A tryptophan in a short helix near the C-terminus is the landmark of this site, surrounded by prolines and exposed strand residues. The target is a cupin domain-containing protein from an unclassified Microcoleus, and the binder is a helical miniprotein of 90 residues. All structures and binding effects here are inferred by computation, not observed in experiments.

Target sequence: MTIVRGNNADKFEVPGVIVTKIAAPSTGASEVLMFHAELEPGALNPTHVHDHEEIVYCMAGTMKGTIGDREVELQAGDTMIVPPHVYHNLVNHGEEQLEVICAMPAGTQNWDDQNQRMSPPPWTL

Starting binder: MSVEEFIEELLKEGPDSGKEFYRAVDRLFRELVGPDDPNAKEEKQLLWSLAILAYEVADAPPEEKEKALEKFVKAFKEAFEKLEELRRRR

Backbone model:
Amino acid sequence: MTIVRGNNADKFEVPGVIVTKIAAPSTGASEVLMFHAELEPGALNPTHVHDHEEIVYCMAGTMKGTIGDREVELQAGDTMIVPPHVYHNLVNHGEEQLEVICAMPAGTQNWDDQNQRMSPPPWTL
Amino acid sequence: MSVEEFIEELLKEGPDSGKEFYRAVDRLFRELVGPDDPNAKEEKQLLWSLAILAYEVADAPPEEKEKALEKFVKAFKEAFEKLEELRRRR
């Protein structure tokens, strides 16, 4: 049994986004990883694809995105379930901070919109 | 300052330069694009990808730092040229 204390969680910054590692292999989670992201207005997560399913839960604010050919919009309480091998992205199109929680299998691989293997984001390790 | 001069300054700082590379990406983001520019999606995606590479440099084990740094420097030069091209169109 492992307890991860939230006030000691590693944080990472990418343009317009603060990501907090909730659970990952480095924190003792062997099968599922989870992270929280805070996105400023207009910030985005680029188009990419995984070899496993991703769950994106909108905690606060609003988001716009695409899953495959479909445009989607989420508000607080909504969940986006991304199948493996489906390109997706999200944008904070609102005027307030967007907060999401994401979960996926540990070891999930990523490819960009040019189908090039991406370096693993540090919050998944 | 030129891209080459910027890279030369970062290389002087040695193995911890991943954090400085992230700061460079963040500076470009804040100065050239900004989080709330609705017309700069391409620029934001490019800078986001550079930030991930900067973390790769910071996290690389000693024997892989040089390779990670070369990868980042190449990507940064290409991104800078692309950003200048995109800004000229506007």
């Amino acid at each position: 049994m492992t307890i991860v204390r939230g006030n000691n969680a590693d944080k990472f910054e990418v343009p317009g986004v603060i990501v907090t590692k909730i659970a990952a292999p480095s924190t003792g989670a062997s099968e599922v990883l989870m992270f929280h992201a805070e996105l400023e207005p207009g910030a985005l997560n680029p188009t990419h694809v995984h070899d496993h399913e991703e769950i994106v839960y909108c905690m606060a604010g609003t988001m716009k995105g695409t899953i495959g050919d479909r445009e989607v919009e989420l508000q607080a309480g909504d969940t986006m379930i991304v199948p493996p091998h489906v390109y997706h992205n999200l944008v904070n199109h609102g005027e307030e901070q967007l907060e999401v929680i994401c979960a996926m299998p540990a070891g999930t691989q990523n490819w960009d919109d040019q189908n090039q293997r991406m370096s693993p984001p540090p919050w998944t390790l | 300052m030129s891209v080459e001069e910027f890279i030369e300054e970062l290389l002087k700082e040695g193995p911890d330069s991943g954090k400085e590379f992230y700061r460079a990406v963040d500076r470009l983001f804040r100065e050239l694009v900004g989080p709330d520019d609705p017309n700069a999606k391409e620029e934001k995606q490019l800078l986001w990808s550079l930030a991930i590479l900067a973390y790769e440099v910071a996290d690389a084990p000693p024997e892989e730092k040089e390779k990670a740094l070369e990868k980042f420097v190449k990507a940064f030069k290409e991104a800078f040229e692309k950003l200048e091209e995109l800004r000229r169109r506007r």

That tryptophan is the target's Trp123, which the starting binder reaches with Trp48 and Ile52. Both sit on helix 3, which supplies most of the initial interface, with help from helices 2 and 4. Every swap below is in the binder, and each variant is built on the best design so far and compared with it.

## Variant 1: Phe29Leu, Pro35Lys, Leu53Met, Tyr55Trp

On helix 3, Tyr55 rests against the target's Phe12 and Pro122 and hydrogen-bonds to its Glu13 backbone, while Leu53 grazes target Ser119. Phe29 in helix 2 and Pro35 in a loop make no lasting contact. Predicted affinity decreases sharply, so the starting design stays.

The model cannot place this variant reliably on the target. Tryptophan may be too bulky for the tyrosine's spot, but the other swaps could also have disturbed the fold.

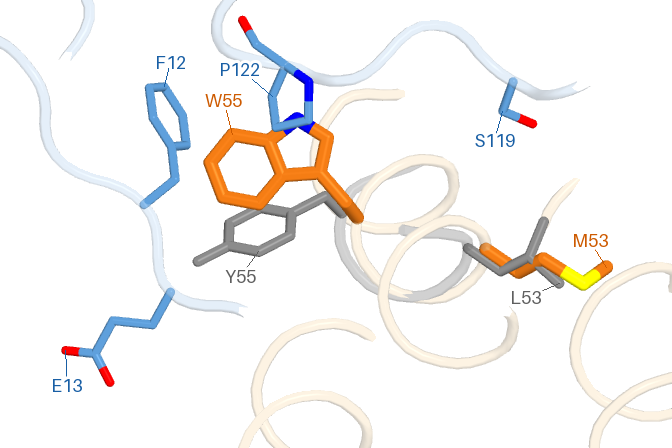
Tyr55Trp and Leu53Met laid onto the earlier pose near target Phe12, Glu13, Ser119 and Pro122, with old side chains gray, new ones orange and target residues blue. These views use one predicted model apiece and draw its polar contacts as dashes; only those that persist from model to model count as bonds in the text.

## Variant 2: Gln45Glu, Ser49Phe

Gln45 lies against the target's Leu44 and Pro46, while Ser49, a turn along helix 3, has no steady partner. Modelled binding improves, and both swaps are carried forward.

Glu45 keeps the same neighbours, and Phe49 now covers the target's Pro46, Asp112 and Met118, although binder Lys41 slips off target Leu44. Burying proline and methionine under a ring is the likeliest gain, but neither swap is tested alone.

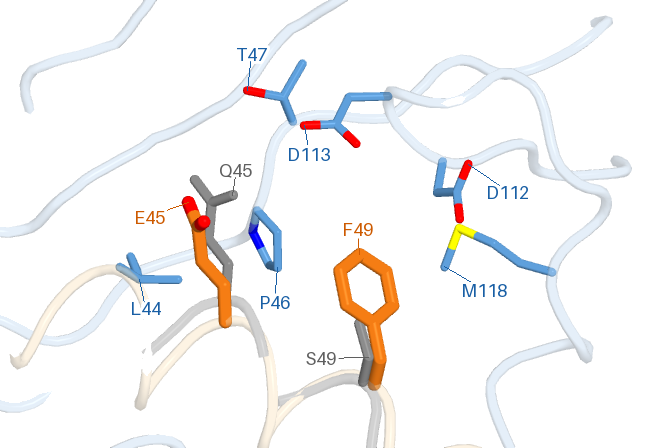
Gln45Glu and Ser49Phe with target Leu44, Pro46, Asp112 and Met118.

## Variant 3: Ala51Phe

Ala51 on helix 3 sits against the target's Val14. When phenylalanine is introduced, the predicted complex is weaker, so alanine stays.

The ring reaches both Val14 and Pro15 of the target, but binder Tyr22 loses its contact with that valine. The larger side chain probably crowds out a useful neighbour.

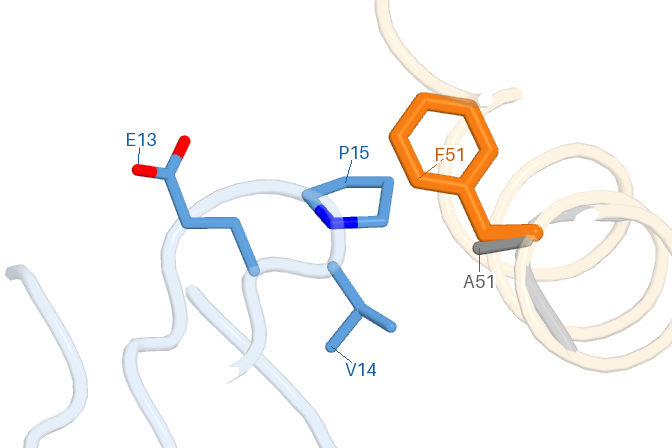
Ala51Phe with target Glu13, Val14 and Pro15.

## Variant 4: Asp26Lys, Asn39Leu, Glu43Gln, Glu78Lys

These positions lie in helix 2, a loop, helix 3 and helix 4 respectively, and none steadily touches the target. With the swaps, the binder is expected to grip better, and all four are kept.

Lys26 forms a salt bridge with target Glu13, and binder Lys19 gains a hydrogen bond to the target's Lys11 backbone. The other new residues stay off the interface. Replacing an acid with a base near a glutamate is a plausible benefit, though the group shares the credit.

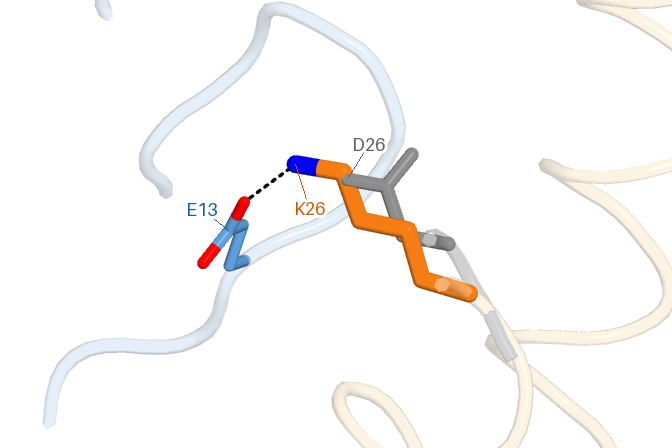
Asp26Lys with target Glu13.

## Variant 5: Arg23Glu, Lys44Gln, Phe49Tyr, Ala51Ile

Arg23 on helix 2 brushes target Glu13. On helix 3, Lys44 hydrogen-bonds to the target's Gly42 backbone and leans on its Leu44, Phe49 covers the patch around target Met118, and Ala51 meets target Val14. Should these swaps be made, recognition is predicted to deteriorate, so none is kept.

Gln44, Tyr49 and Ile51 preserve the old contacts, and Tyr49 adds a hydrogen bond to the target's Thr47 backbone. However, Glu23 puts a negative charge beside target Glu13, binder Lys19 loses its hydrogen bond, and binder Tyr22 again leaves target Val14. Repulsion and crowding are both reasonable suspects.

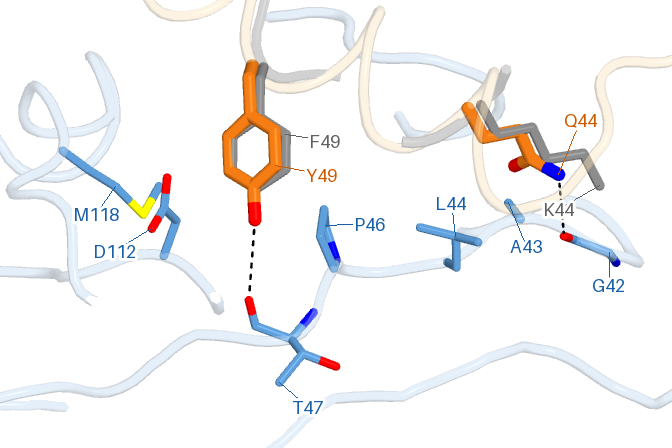
Phe49Tyr and Lys44Gln with target Gly42, Leu44, Pro46, Thr47, Asp112 and Met118.

## Variant 6: Tyr22Lys

Tyr22 on helix 2 lies across the target's Glu13 and Val14. Relative to the best design so far, computed affinity falls steeply, and the swap is dropped.

Lys22 finds no stable partner, even with a glutamate nearby. Binder Lys19 also loses its backbone bond, and binder Leu47 comes off target Pro15. The broad ring apparently provides support that a flexible, charged chain cannot.

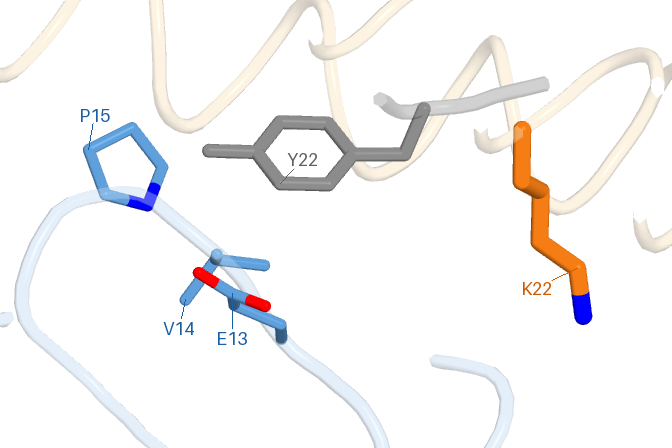
Tyr22Lys with target Glu13, Val14 and Pro15.

## Variant 7: Ile52Leu, Leu53Val, Tyr55Leu, Glu56Arg

Along helix 3, Ile52 nestles against the target's Ser119, Pro121 and Trp123. Leu53 skims that serine, Glu56 hydrogen-bonds to it, and Tyr55 spans target Phe12, Glu13 and Pro122. Predicted binding deteriorates greatly, and the set is discarded.

Leu52 no longer reaches the serine, Val53 still only skims it, and Arg56 touches it without a hydrogen bond. Leu55 retains just target Pro122. Elsewhere, binder Lys71 loses its own bond to the serine, Lys19 loses its backbone bond, and Trp48 leaves target Met118. The damage is probably spread over several positions.

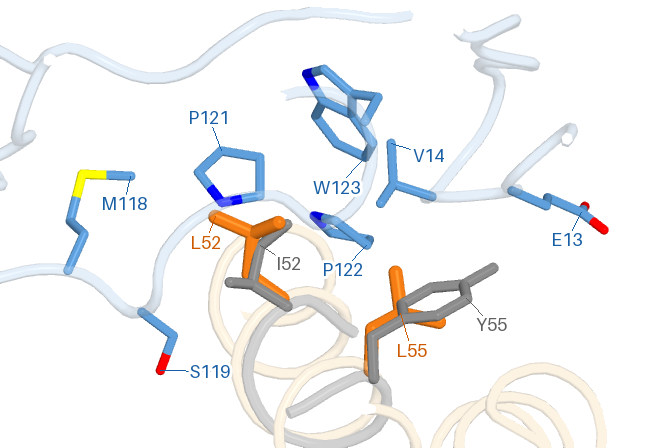
Ile52Leu and Tyr55Leu with target Glu13, Ser119, Pro121, Pro122 and Trp123.

## Variant 8: Tyr22His, Lys44Tyr, Glu45Val, Glu56Gln

Tyr22 covers target Glu13 and Val14, Lys44 and Glu45 hold the target's stretch from Gly42 to Pro46, and Glu56 bonds to target Ser119. With these swaps introduced, the modelled complex is far weaker, and none goes forward.

No trustworthy binding arrangement emerges, so there are no new contacts to interpret. Disturbing several separate attachment points at once may be more than the interface tolerates.

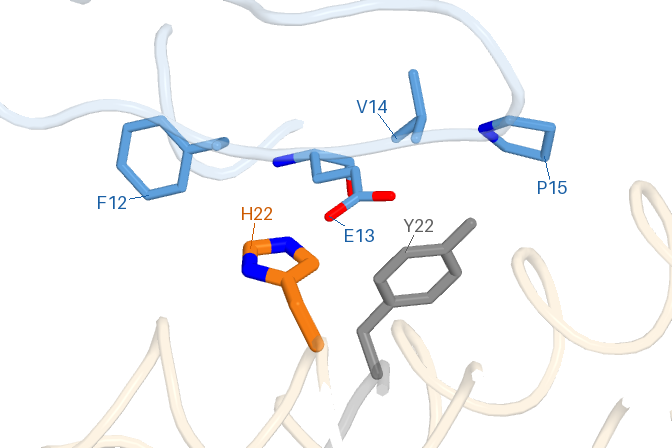
Tyr22His laid onto the earlier pose, with target Phe12, Glu13, Val14 and Pro15.

## Variant 9: Lys26Ile

Lys26 on helix 2 pairs with the target's Glu13. With isoleucine there, the binder is predicted to hold the target less well, so lysine remains.

The salt bridge disappears, and Ile26 makes no steady contact in its place. Because this swap comes alone, it supports the idea that the positive charge contributes in variant 4.

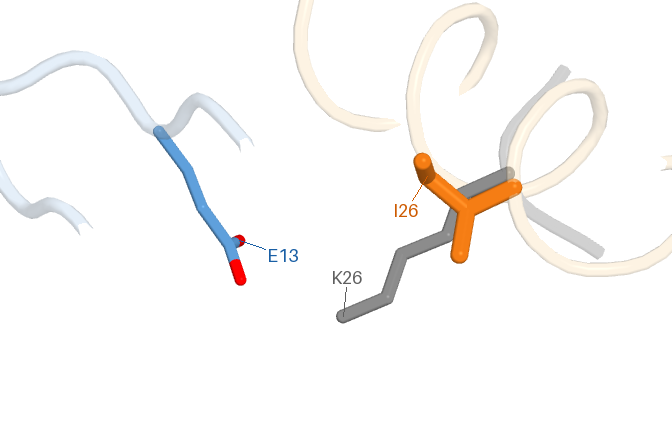
Lys26Ile with target Glu13.

## Variant 10: Ala40Asn, Lys41Val, Trp48Phe, Leu69Lys

Trp48 sits among the target's Val14, Pro15, Pro46, Met118 and Trp123. Lys41, earlier in helix 3, just reaches target Leu44, while Ala40 in a loop and Leu69 in helix 4 are off the interface. Recognition is expected to improve with these swaps, and all four join the best design so far.

Phe48 keeps the same hydrophobic partners except the methionine, Val41 remains marginal, and Asn40 and Lys69 make no steady contact. The binder's Lys19 hydrogen bond and Lys26 salt bridge both vanish. A smaller ring might fit more comfortably, but the contacts do not explain the gain.

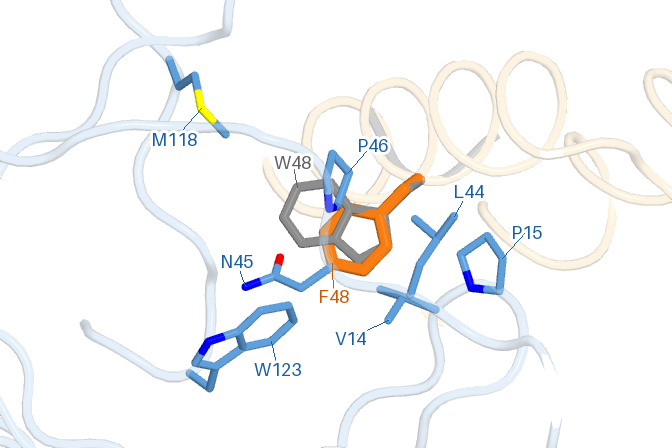
Trp48Phe with target Val14, Pro15, Pro46, Met118 and Trp123.

## Variant 11: Tyr22Asn, Lys44Arg, Leu53Gln, Tyr55Ser

Between them, Tyr22 and Tyr55 cover the target from Phe12 to Pro15, plus its Pro122. Lys44 bonds to the target's Gly42 backbone, and Leu53 lightly touches target Ser119. Predicted affinity drops a long way, and the variant is set aside.

The model finds no dependable placement. Trading both tyrosines for small polar residues removes much of the surface that meets the target's strand, which is a likely but unisolated cause.

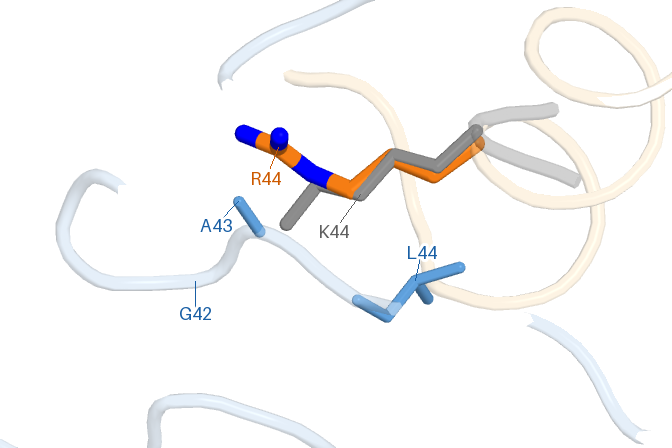
Lys44Arg with target Gly42, Ala43 and Leu44.

## Variant 12: Lys44Met, Phe48Leu

Lys44 engages target Gly42 and Leu44, while Phe48 contacts target Val14, Pro15, Pro46 and Trp123. Computed binding deteriorates severely, so both original residues stay.

Met44 touches the glycine but cannot replace lysine's hydrogen bond, and Leu48 falls short of the tryptophan. Binder Glu45 and Phe49 also lose target Leu44 and Pro46 respectively, suggesting that this part of helix 3 sits less snugly.

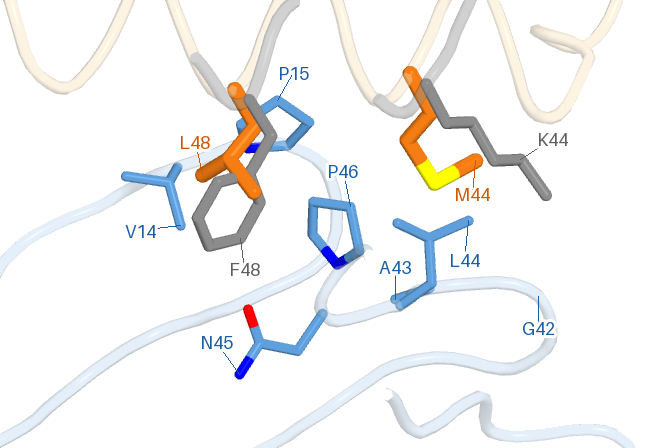
Phe48Leu and Lys44Met with target Val14, Pro15, Gly42, Leu44 and Pro46.

## Variant 13: Val41Pro, Lys44Arg, Phe48Met, Lys71Asn

Val41 grazes target Leu44, Lys44 bonds to target Gly42, Phe48 fills the hydrophobic centre, and Lys71 on helix 4 bonds to target Ser119. Once these swaps are introduced, the predicted complex is weaker, and they are not retained.

Pro41 stays peripheral, Arg44 keeps its neighbours without the hydrogen bond, and Asn71 loses the serine. Binder Glu45 also leaves target Leu44. Like leucine before it, Met48 misses target Trp123, hinting that an aromatic ring is needed to span the centre.

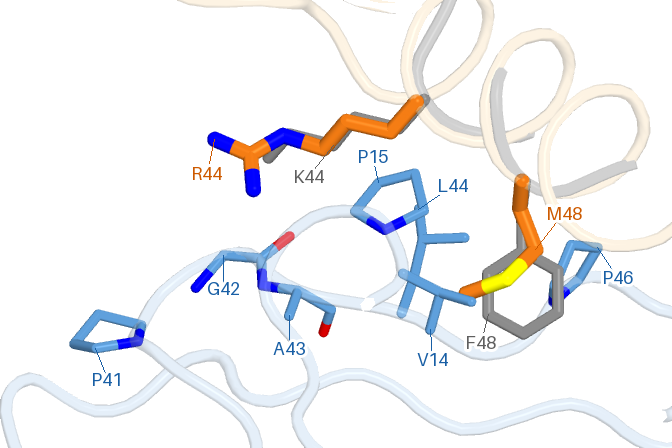
Phe48Met and Lys44Arg with target Val14, Pro15, Gly42, Leu44 and Pro46.

## Variant 14: Glu45Tyr, Glu56Lys

Glu45 rests on target Leu44 and Pro46, close to the like charge of target Asp113. Glu56 hydrogen-bonds to target Ser119. With this pair swapped, the binder's modelled grip is worse, so both glutamates stay.

Tyr45 keeps the packing, extends it to target Thr47 and Asp113, and hydrogen-bonds to the threonine's backbone and side chain. Meanwhile, Lys56 hardly reaches the serine, binder Lys71 loses its bond there, and Tyr55 stops leaning on target Glu13. Losses around the serine, perhaps from the two lysines repelling each other, may outweigh whatever the tyrosine adds.

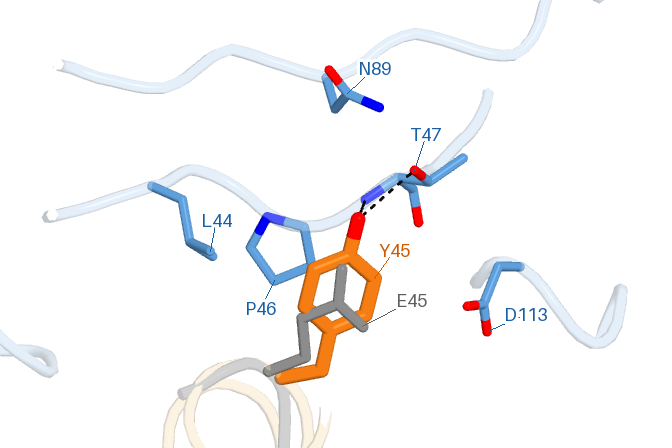
Glu45Tyr with target Leu44, Pro46, Thr47 and Asp113.

## Variant 15: Lys71Leu

Lys71 reaches from helix 4 to hydrogen-bond with target Ser119. Should leucine replace it, recognition is predicted to worsen, so lysine is retained.

Leu71 has no polar tip and no lasting target contact. This single swap is the cleanest evidence that bonding to the serine is useful.

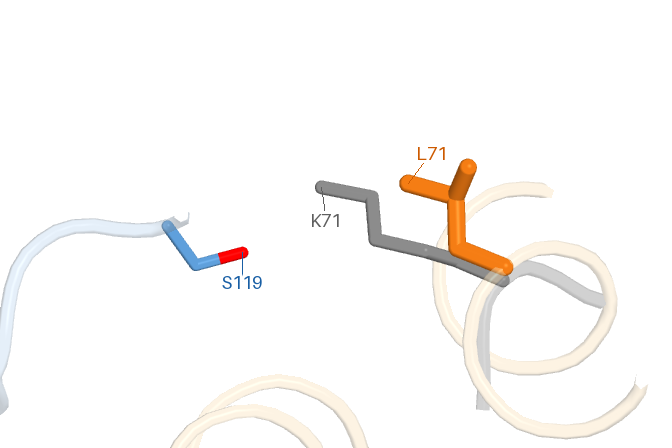
Lys71Leu with target Ser119.

## Variant 16: Glu45Pro, Leu47Ile, Ala51Gln, Glu56Arg

All are on helix 3, where Glu45 meets target Leu44 and Pro46, Leu47 meets target Pro15, Ala51 meets target Val14, and Glu56 bonds to target Ser119. Expected affinity decreases drastically, and the best design so far is unchanged.

No convincing complex is modelled. Proline may distort the helix and glutamine may crowd the alanine's spot, but their effects cannot be separated from the rest.

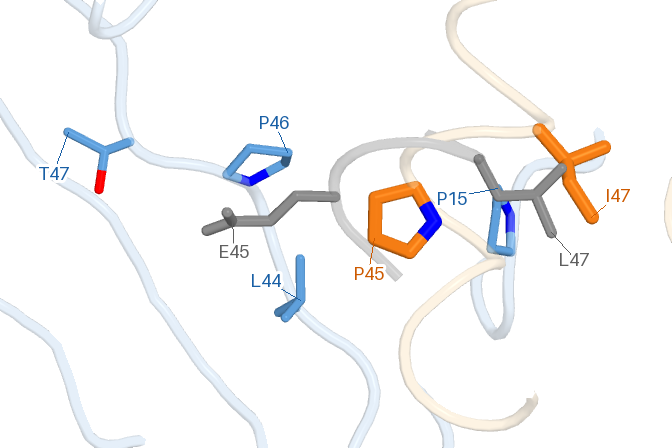
Glu45Pro and Leu47Ile laid onto the earlier pose, with target Pro15, Leu44, Pro46 and Thr47.

## Variant 17: Gly14Val

The binder's Gly14 sits in a loop with no steady target contact. Predicted binding improves, and the swap is carried forward.

The new valine does not engage the target either, so its contacts offer no explanation. Replacing a flexible glycine might steady the loop leading into helix 2, but that is conjecture.

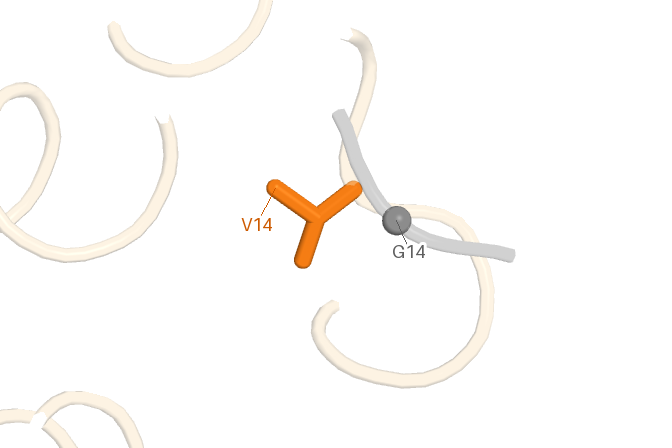
Gly14Val in the binder, with no target residue close enough to draw.

## Variant 18: Leu53His

Leu53 on helix 3 makes only glancing contact with target Ser119. When histidine is introduced, the computed complex is about as tight as before, and leucine stays.

His53 lies against target Met118 and Ser119 and hydrogen-bonds to the serine, while binder Lys19 picks up target Asp10, Lys11 and Phe12. In exchange, Tyr22 leaves target Pro15, Arg23 loses a salt bridge to target Glu13, and Phe48 leaves target Trp123. The gains and losses appear to cancel.

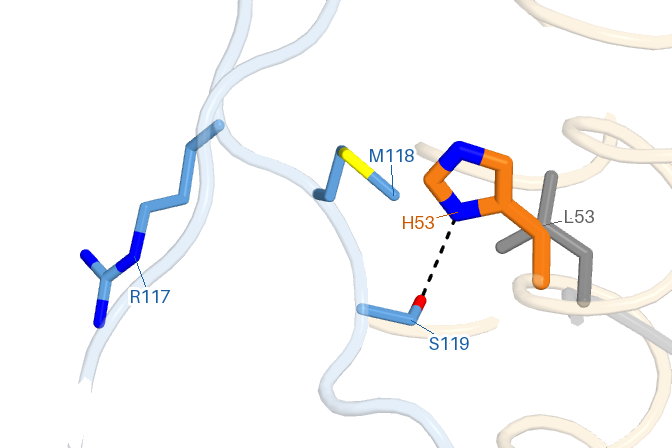
Leu53His with target Arg117, Met118 and Ser119.

## The resulting design and what the target wants

The best design overall is variant 17, predicted to bind far better than the start. It carries Gly14Val, Asp26Lys, Asn39Leu, Ala40Asn, Lys41Val, Glu43Gln, Gln45Glu, Trp48Phe, Ser49Phe, Leu69Lys and Glu78Lys.

Final binder: MSVEEFIEELLKEVPDSGKEFYRAVKRLFRELVGPDDPLNVEQKELLFFLAILAYEVADAPPEEKEKAKEKFVKAFKKAFEKLEELRRRR

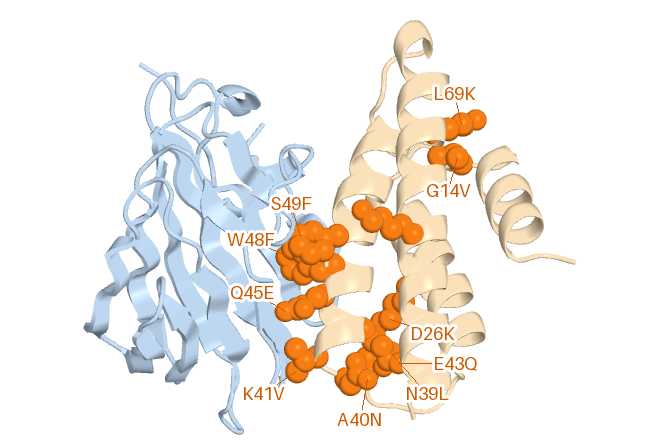
The whole final complex, with the target pale blue, the binder pale orange and side chains that differ from the start as orange spheres.

The predictions favor a binder face rich in aromatic rings. Phe48 spans the target's Val14, Pro15, Pro46 and Trp123, Phe49 extends the cover to target Met118, and Tyr22 and Tyr55 lie along the target's strand around Glu13. Binder Leu47 and Ile52 add aliphatic packing, while position 51 does best small, probably to leave room for Tyr22.

At the rim, they favor Lys44 for the target's Gly42 backbone, Glu56 and Lys71 for target Ser119, and positive residues at binder positions 23 and 26 near target Glu13. Single swaps support the choices at binder positions 22, 26, 51 and 71, and valine over glycine at 14. The other preferences rest on grouped swaps and are less certain.

They disfavor removing the aromatic rings, enlarging binder Ala51, placing an acid beside target Glu13, or making binder position 56 positive. An added contact is worth pursuing only after checking what it displaces.